The target was a MarR family winged helix-turn-helix transcriptional regulator.

Target sequence: MNNISNRTLGTLIRHLLAHLDGDVQAAYDELGVPFRPRFYPIVQFLLANGQAGVNEIAAHIGVSQPAATQTLGEMKKLGLIAIEPGEDRRHKQVSLTDAGLSLAARLASLWQAVHTAADSLDREIGTSLSDLLGRTLEALERQSFLTRIHAACPPESENK

Starting binder sequence: ESPRERRRRFDRFFRNQEVFALLQLLAEAQAALDEMEASGDDDGGDEAERLRARAAYLRKRIRELFQEFWKKFLAAQ

Predicted complex (target, then binder):
């Protein structure tokens, strides 16, 4: 009998993320840059799109709009992004500053090394963990985990 | 094609060698500027200005490549 309480999906994912983010943060600290792992997917998205709205960024990184706004505020304070009113004035538009783009250029080789290190884990374990995680996220978009929980529980019944 | 599959194709295209090469050139120019500023060497005003102009050009070119990619991405829809 496996020890289910120590090996739940959520617990394993949290432990994995703590290792990966902790070691990536250590790499940023070694370079002496004011950068956090949570900034990377935002910078990547802005490099790919030139600019983006806050809701687009939140959707891309998989967080609520308030959580995205908090991270963007931190990046703005560091001078990495600019936030401007959009044409319709209902949407704020986010873009990299020249300083943010130059920092991204400085970090590009580290990001490639991080990708290569992640690939080495896939080779060692004999399967693509990132592919499995992506397919899992797609499955959850089709049918939420809450819906799956409800399907596994007996419905409440009302006798009329 | 799902929106997530389109996003993966877009991310893969973004990592193409031309963009990465320009980012590395920008990193080199910026590192040289940082070294000159740290050393306090101000007698190389022409060299520092050439490096600033090179960095500005590289940033502009990188942004242009993103606009070109974005146009092709929209046209492929």
């Amino acid at each position: 009998m496996n020890n289910i309480s120590n090996r739940t999906l959520g617990t394993l994912i949290r432990h994995l993320l703590a290792h990966l983010d902790g070691d990536v943060q250590a790499a940023y600290d070694e370079l002496g840059v004011p950068f956090r792992p949570r900034f990377y997917p935002i910078v990547q998205f802005l490099l790919a799109n030139g600019q983006a709205g806050v809701n687009e960024i939140a959707a891309h990184i998989g967080v609520s709009q308030p959580a995205a706004t908090q991270t963007l505020g931190e990046m703005k304070k560091l001078g990495l992004i600019a936030i401007e009113p959009g044409e319709d004035r209902r949407h704020k538009q986010v873009s990299l500053t020249d300083a943010g783009l130059s920092l991204a250029a400085r970090l590009a080789s580290l990001w490639q090394a991080v990708h290569t290190a992640a690939d080495s884990l896939d080779r060692e374990i004999g399967t693509s963990l990132s592919d499995l995680l992506g397919r899992t996220l797609e499955a959850l978009e089709r049918q939420s985990f809450l819906t799956r929980i409800h399907a596994a529980c007996p419905p409440e019944s009302e006798n009329k | 094609e799902s929106p997530r599959e389109r996003r993966r194709r877009f991310d893969r295209f973004f990592r193409n060698q031309e963009v990465f090469a320009l980012l590395q050139l920008l990193a080199e120019a910026q590192a040289a500027l940082d070294e000159m500023e740290a050393s306090g060497d101000d007698d190389g005003g022409d060299e520092a200005e050439r490096l600033r102009a090179r960095a500005a050009y590289l940033r502009k070119r990188i942004r242009e490549l993103f606009q070109e990619f974005w146009k092709k991405f929209l046209a492929a829809q």

All structures and binding effects described here were computed, and only experiments could confirm them.

## Mutant 1: F14D and L26F

Swapping F14D and L26F into the starting binder weakened the modelled interaction, so the parent was kept. Binder Phe14, in helix 1, had rested against target Leu47, and binder Leu26, in helix 2, against target Leu101 and Ala105. The mutant could not be placed reliably. A carboxylate is a poor partner for leucine, and a phenyl ring may crowd a site that fits leucine, so either swap could have been responsible.

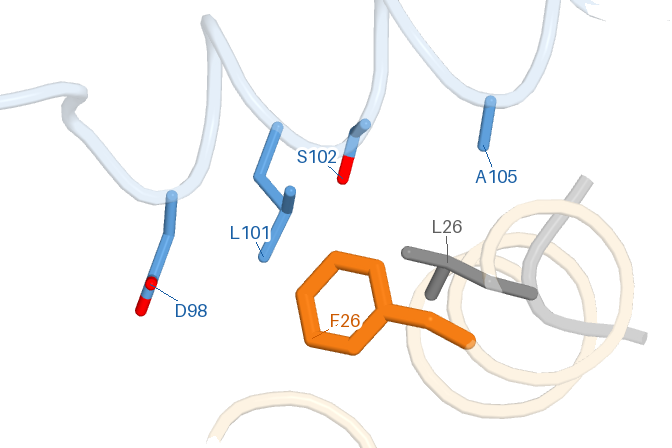
L26F is shown near target Leu101 and Ala105, with the old side chain gray, the new one orange and target residues blue. Throughout, dashed lines are the polar contacts of just the one model drawn; only those that persist from model to model count as bonds in the text.

## Mutant 2: D42G and W70Y

Together, D42G and W70Y were expected to help, and this mutant became the parent. Binder position 42, in a loop, made no lasting target contact before or after. In helix 3, binder Trp70 had touched target Asn49, whereas the smaller Tyr70 lay against Ala48. Helix 1 also gained contacts: binder Arg7 reached target His60, and binder Phe10 reached Gln44 and His60. The binder may have settled more snugly, although neither swap could be credited alone.

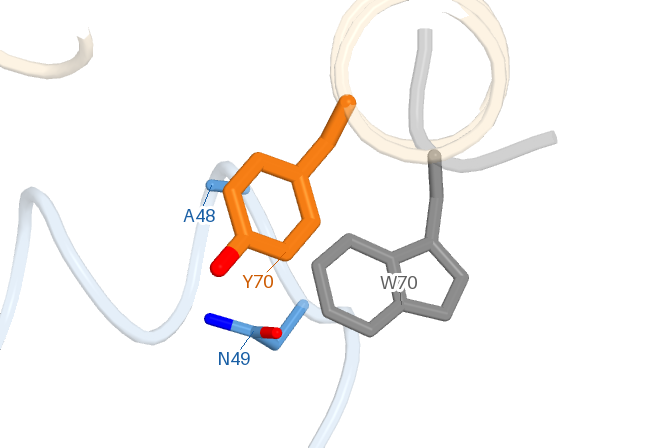
W70Y is shown beside target Ala48 and Asn49.

## Mutant 3: F10E and A27L

With F10E and A27L, the modelled interaction became far weaker, and both were discarded. The ring of binder Phe10 had covered target Gln44, Phe45, Ala48 and His60, while binder Ala27, in helix 2, had met target Ala105. No dependable binding position emerged. Glutamate probably suited that partly nonpolar patch badly, and leucine may have needed more room than alanine had occupied.

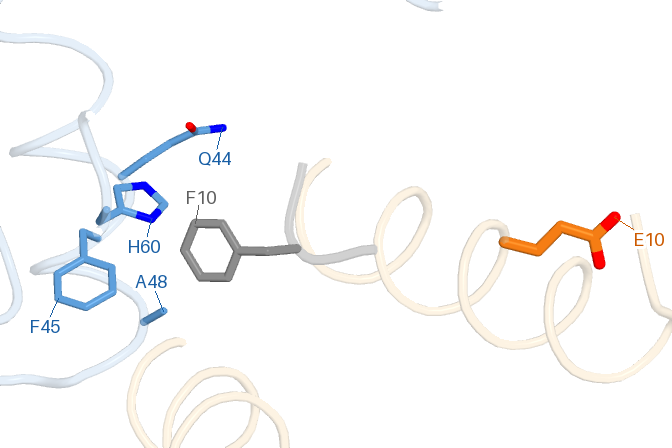
F10E is overlaid on the parent's pose, near target Gln44, Phe45, Ala48 and His60.

## Mutant 4: F14N and L26K

The pair F14N and L26K was expected to hurt severely, leaving the parent in place. Binder Phe14 had contacted target Gln44 and Leu47, and binder Leu26 had contacted target Ala105. The mutant's placement was uncertain, but both swaps put polar groups where hydrocarbon had met the target. Such groups are costly to remove from water unless they find new partners, which may explain the loss.

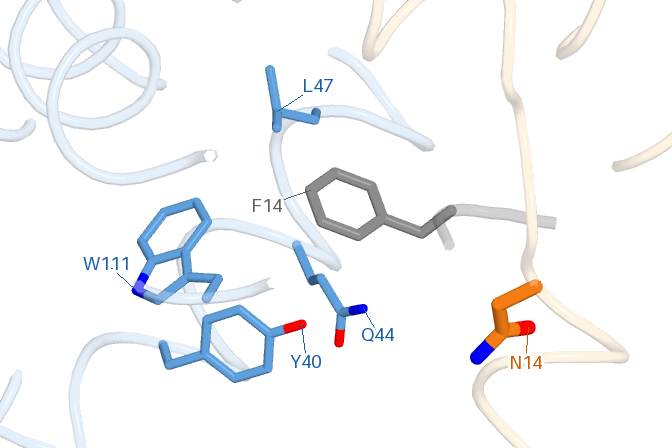
F14N is superimposed on the parent's pose, with target Tyr40, Gln44, Leu47 and Trp111.

## Mutant 5: F20I and F66Y

A much weaker modelled interaction followed F20I and F66Y, and neither was retained. Binder Phe20, in helix 2, had lain across target Ala108, Ser109 and Gln112, and binder Phe66, in helix 3, against target Leu47. Without a trustworthy complex, the cause remained open. Tyrosine may have pushed a hydroxyl into a nonpolar contact, or isoleucine, which branches close to the backbone, may have fitted its helix poorly.

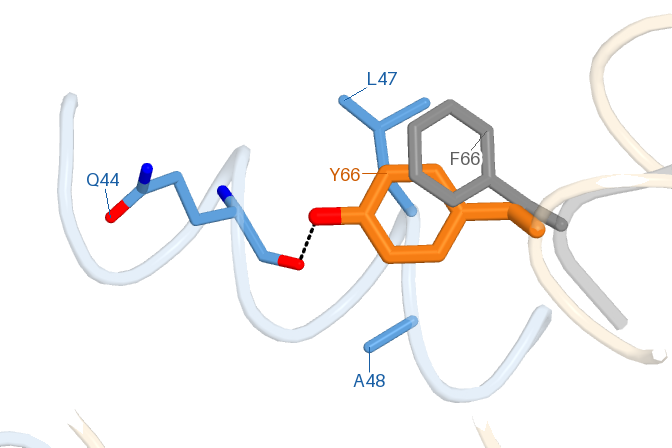
F66Y is shown with target Gln44, Leu47 and Ala48.

## Mutant 6: R63K and Y70H

The swaps R63K and Y70H were expected to hurt and were dropped. Binder Arg63, in helix 3, had hydrogen-bonded to the backbone of target Leu96 and Thr97, formed a salt bridge with Asp98 and leaned on Leu101. Binder Tyr70 had touched target Ala48. The mutant found no clear binding position. Lysine keeps the charge but lacks arginine's broad, flat array of hydrogen-bond donors, so it probably could not serve all those partners. The smaller histidine may also have lost packing.

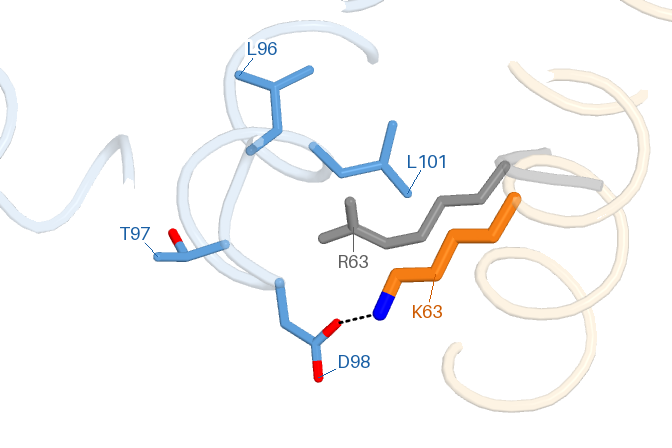
R63K is shown beside target Leu96, Thr97, Asp98 and Leu101.

## Mutant 7: R7M and F10I

The modelled interaction grew stronger with R7M and F10I, and both helix 1 swaps were carried forward. Binder Met7 gave up arginine's contact with target His60. Binder Ile10 still met target Gln44 and Ala48, but no longer Phe45 or His60.

Elsewhere, binder Asp11 gained a hydrogen bond to target Gln44, and binder Ile62 met target Leu101. Binder Arg4 stopped packing against target Glu138, and binder Arg15 lost a salt bridge to target Asp119. These mixed changes did not clearly explain the gain, but position 10 evidently did not need a ring.

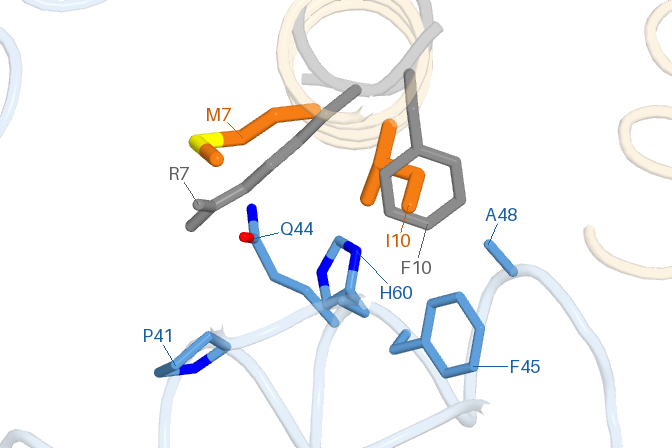
F10I and R7M are shown with target Gln44, Phe45, Ala48 and His60.

## Mutant 8: R8K and R63Y

Combining R8K with R63Y made the modelled interaction far weaker, so the parent stood. Binder Arg8, in helix 1, had only grazed target Asp131, whereas binder Arg63 had held target Asp98 and the neighbouring backbone. No reliable complex was obtained. R63Y was the likelier cause, since a neutral phenol cannot replace a salt bridge or donate several hydrogen bonds.

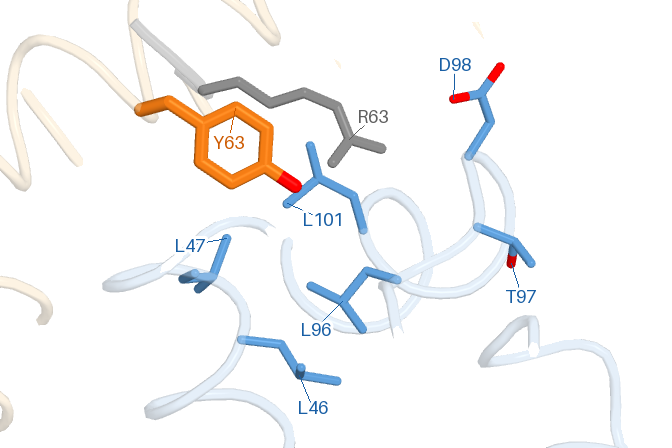
R63Y is shown among target Leu96, Thr97, Asp98 and Leu101.

## Mutant 9: R4V and D11E

R4V and D11E, both in helix 1, were expected to help and gave the next parent. Binder Arg4 had formed salt bridges with target Asp131 and Glu138 and touched Gly134, but it also sat near the like-charged target Arg135. Val4 instead nestled against target Leu137 and Glu138. Binder Glu11 lost aspartate's hydrogen bond to target Gln44, only brushing that residue and His115, while binder Arg8 gained one to the backbone of target Ser130. Nonpolar packing and relief from repulsion may have outweighed the lost polar contacts.

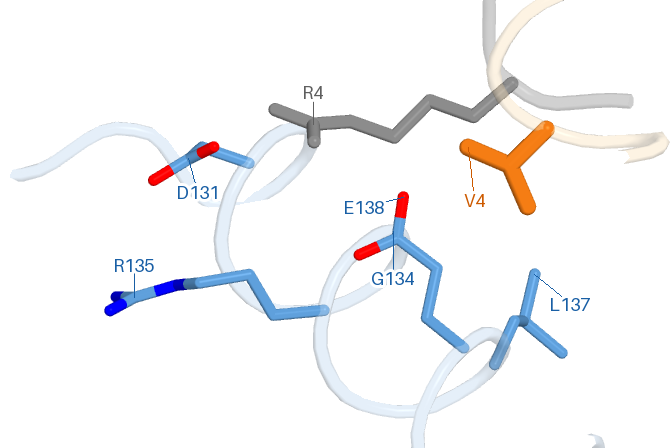
R4V is shown near target Asp131, Arg135, Leu137 and Glu138.

## Mutant 10: V4L and L23E

V4L with L23E sharply weakened the modelled interaction, and the pair was set aside. Binder Val4 had contacted target Leu137 and Glu138, and binder Leu23, in helix 2, had covered target Ala105 and Ala108. The mutant's position was unresolved. Alanine methyl groups offer nothing to offset a buried charge, which made glutamate the stronger suspect, though the longer side chain at position 4 may have contributed.

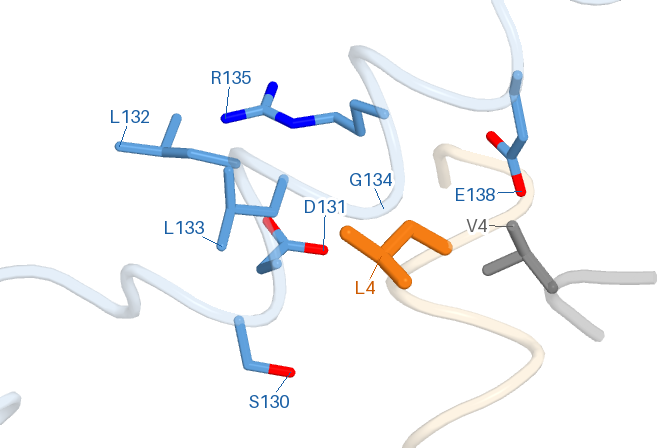
V4L is laid onto the parent's pose, near target Asp131, Gly134, Arg135 and Glu138.

## Mutant 11: P3L and F20L

Introducing P3L and F20L strengthened the modelled interaction, and both entered the parent. Binder Pro3, in helix 1, had rested on target Glu141, whereas Leu3 only skimmed His60, Leu137 and Glu141. Binder Leu20 kept just a faint contact with target Gln112, where phenylalanine had also covered Ala108 and Ser109. Binder Arg6 gained packing against target His60, and binder Arg8 lost its bond to target Ser130. With lighter contacts at both swapped sites, the gain had no obvious explanation.

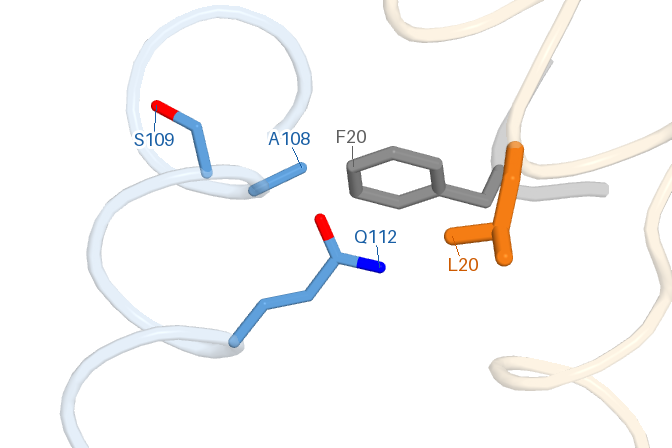
F20L is shown beside target Ala108, Ser109 and Gln112.

## Mutant 12: R15H and L23F

After R15H and L23F, the modelled interaction was essentially unchanged, and the parent was kept. Binder His15, in helix 1, lightly touched target Gln112, where arginine had lacked a steady partner. Binder Phe23 covered target Ala105 and Ala108 just as leucine had. This surface of small side chains apparently accepted a larger hydrophobic group without rewarding it.

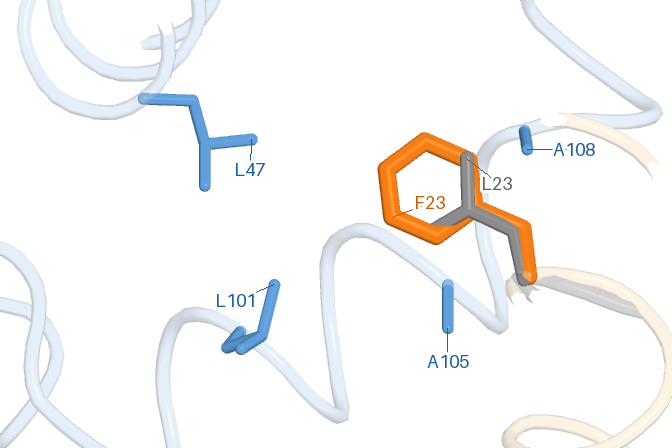
L23F is shown with target Leu47, Leu101, Ala105 and Ala108.

## Mutant 13: S39A and R59Q

The combination of S39A and R59Q was expected neither to help nor to hurt, and was not adopted. Binder position 39, in helix 2, had no persistent target contact in either form. In helix 3, binder Gln59 preserved arginine's packing against target Asp98 and Leu101 and its hydrogen bond to Ser102. A hydrogen bond to the backbone of target Asp98 replaced the salt bridge, suggesting that this charge was dispensable.

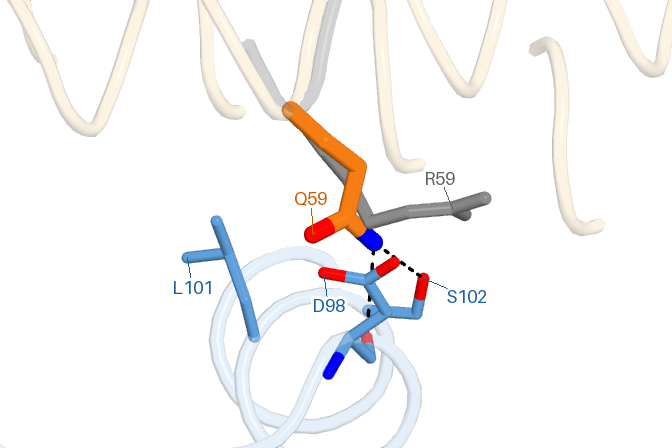
R59Q is shown next to target Asp98, Leu101 and Ser102.

## Mutant 14: R6S and L26Y

The modelled interaction became much weaker with R6S and L26Y, so neither was kept. Binder Arg6, in helix 1, had lain against target Phe45 and His60 and hydrogen-bonded to the latter. Binder Leu26 had fitted against target Leu101 and Ala105. The mutant had no convincing placement. Serine was probably too short to replace arginine, and tyrosine, like phenylalanine earlier, may have been too bulky at position 26.

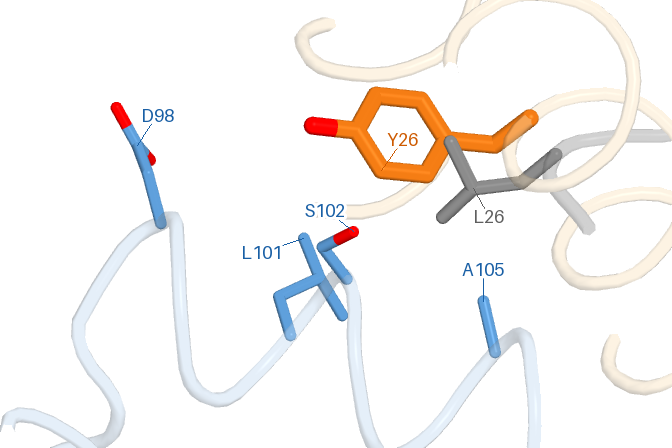
L26Y is shown near target Asp98, Leu101, Ser102 and Ala105.

## Mutant 15: I10V and F14R

I10V and F14R were expected to hurt greatly, and the parent remained. Binder Val10 kept isoleucine's contacts with target Gln44, Phe45 and Ala48 and added His60. Binder Arg14 still touched target Gln44 but left Leu47 and hydrogen-bonded to His115.

Elsewhere, binder Phe13 reached target Leu47, binder Arg9 hydrogen-bonded to target Asn49, and binder Val4 traded contact with target Gly134 for a backbone hydrogen bond to Glu141. The new contacts apparently could not make up for the lost phenyl ring, consistent with the earlier polar swaps at position 14, although valine's share was unknown.

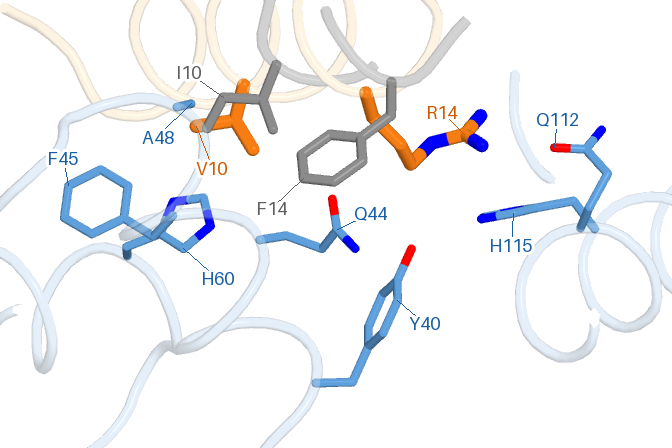
I10V and F14R are shown with target Gln44, Phe45, Ala48, His60 and His115.

## Mutant 16: L23A and R63D

Pairing L23A with R63D greatly weakened the modelled interaction, and both were rejected. No well-defined complex emerged. Alanine probably covered target Ala105 and Ala108 less well than binder Leu23 had. Aspartate at binder position 63 would have removed arginine's hydrogen bonds to the target backbone and brought a negative charge toward target Asp98.

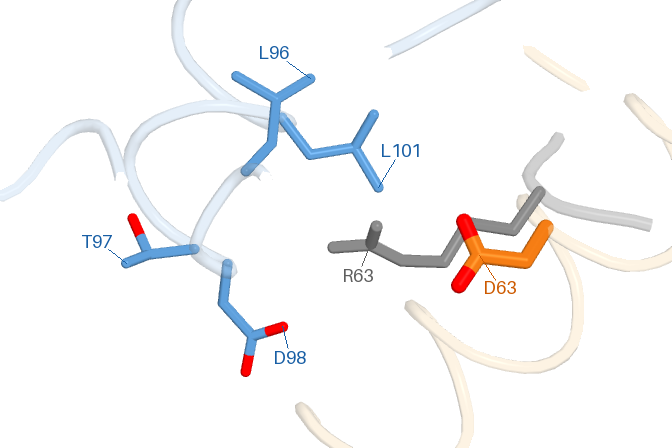
R63D is shown beside target Leu96, Thr97, Asp98 and Leu101.

## What the predictions favored

The best design was mutant 11, whose predicted interaction was far stronger than the starting binder's. It carried P3L, R4V, R7M, F10I, D11E, F20L, D42G and W70Y.

Final binder sequence: ESLVERMRRIERFFRNQEVLALLQLLAEAQAALDEMEASGDGDGGDEAERLRARAAYLRKRIRELFQEFYKKFLAAQ

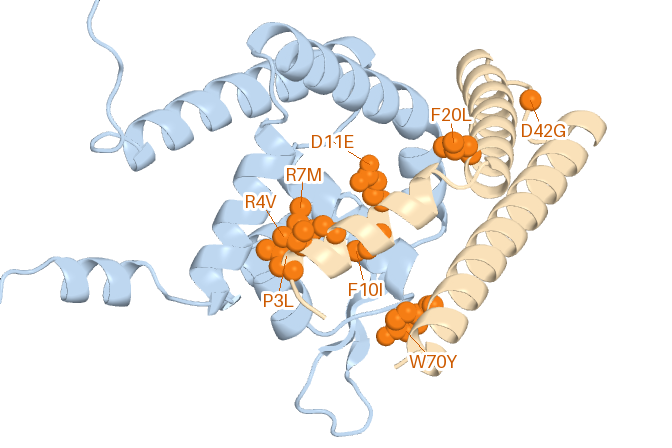
The final complex is shown with the target pale blue, the binder pale orange and side chains that differ from the start as orange spheres.

Because swaps came in pairs, preferences at single positions remained inferences. The predictions favored hydrophobic cover for two target patches. Binder Ile10, Phe13, Phe14 and Phe66 covered target Gln44, Phe45, Leu47 and Ala48, while binder Leu23, Leu26, Ala27 and Ile62 covered target Leu101, Ala105 and Ala108. Position 10 accepted isoleucine or phenylalanine, and position 23 leucine or phenylalanine. At the edges, the favored design set binder Val4 against target Leu137 and binder Tyr70 against target Asn49.

Among polar contacts, the predictions most consistently favored binder Arg63, which joined target Asp98 to the backbone of Leu96 and Thr97. Binder Arg6 hydrogen-bonded to target His60, and either arginine or glutamine at binder position 59 could bond to target Ser102.

The changes to avoid, by these predictions, were polar or charged residues at binder position 14, a negative charge at 10 or 23, alanine at 23, rings or lysine at 26, and any of the tested replacements for Arg63.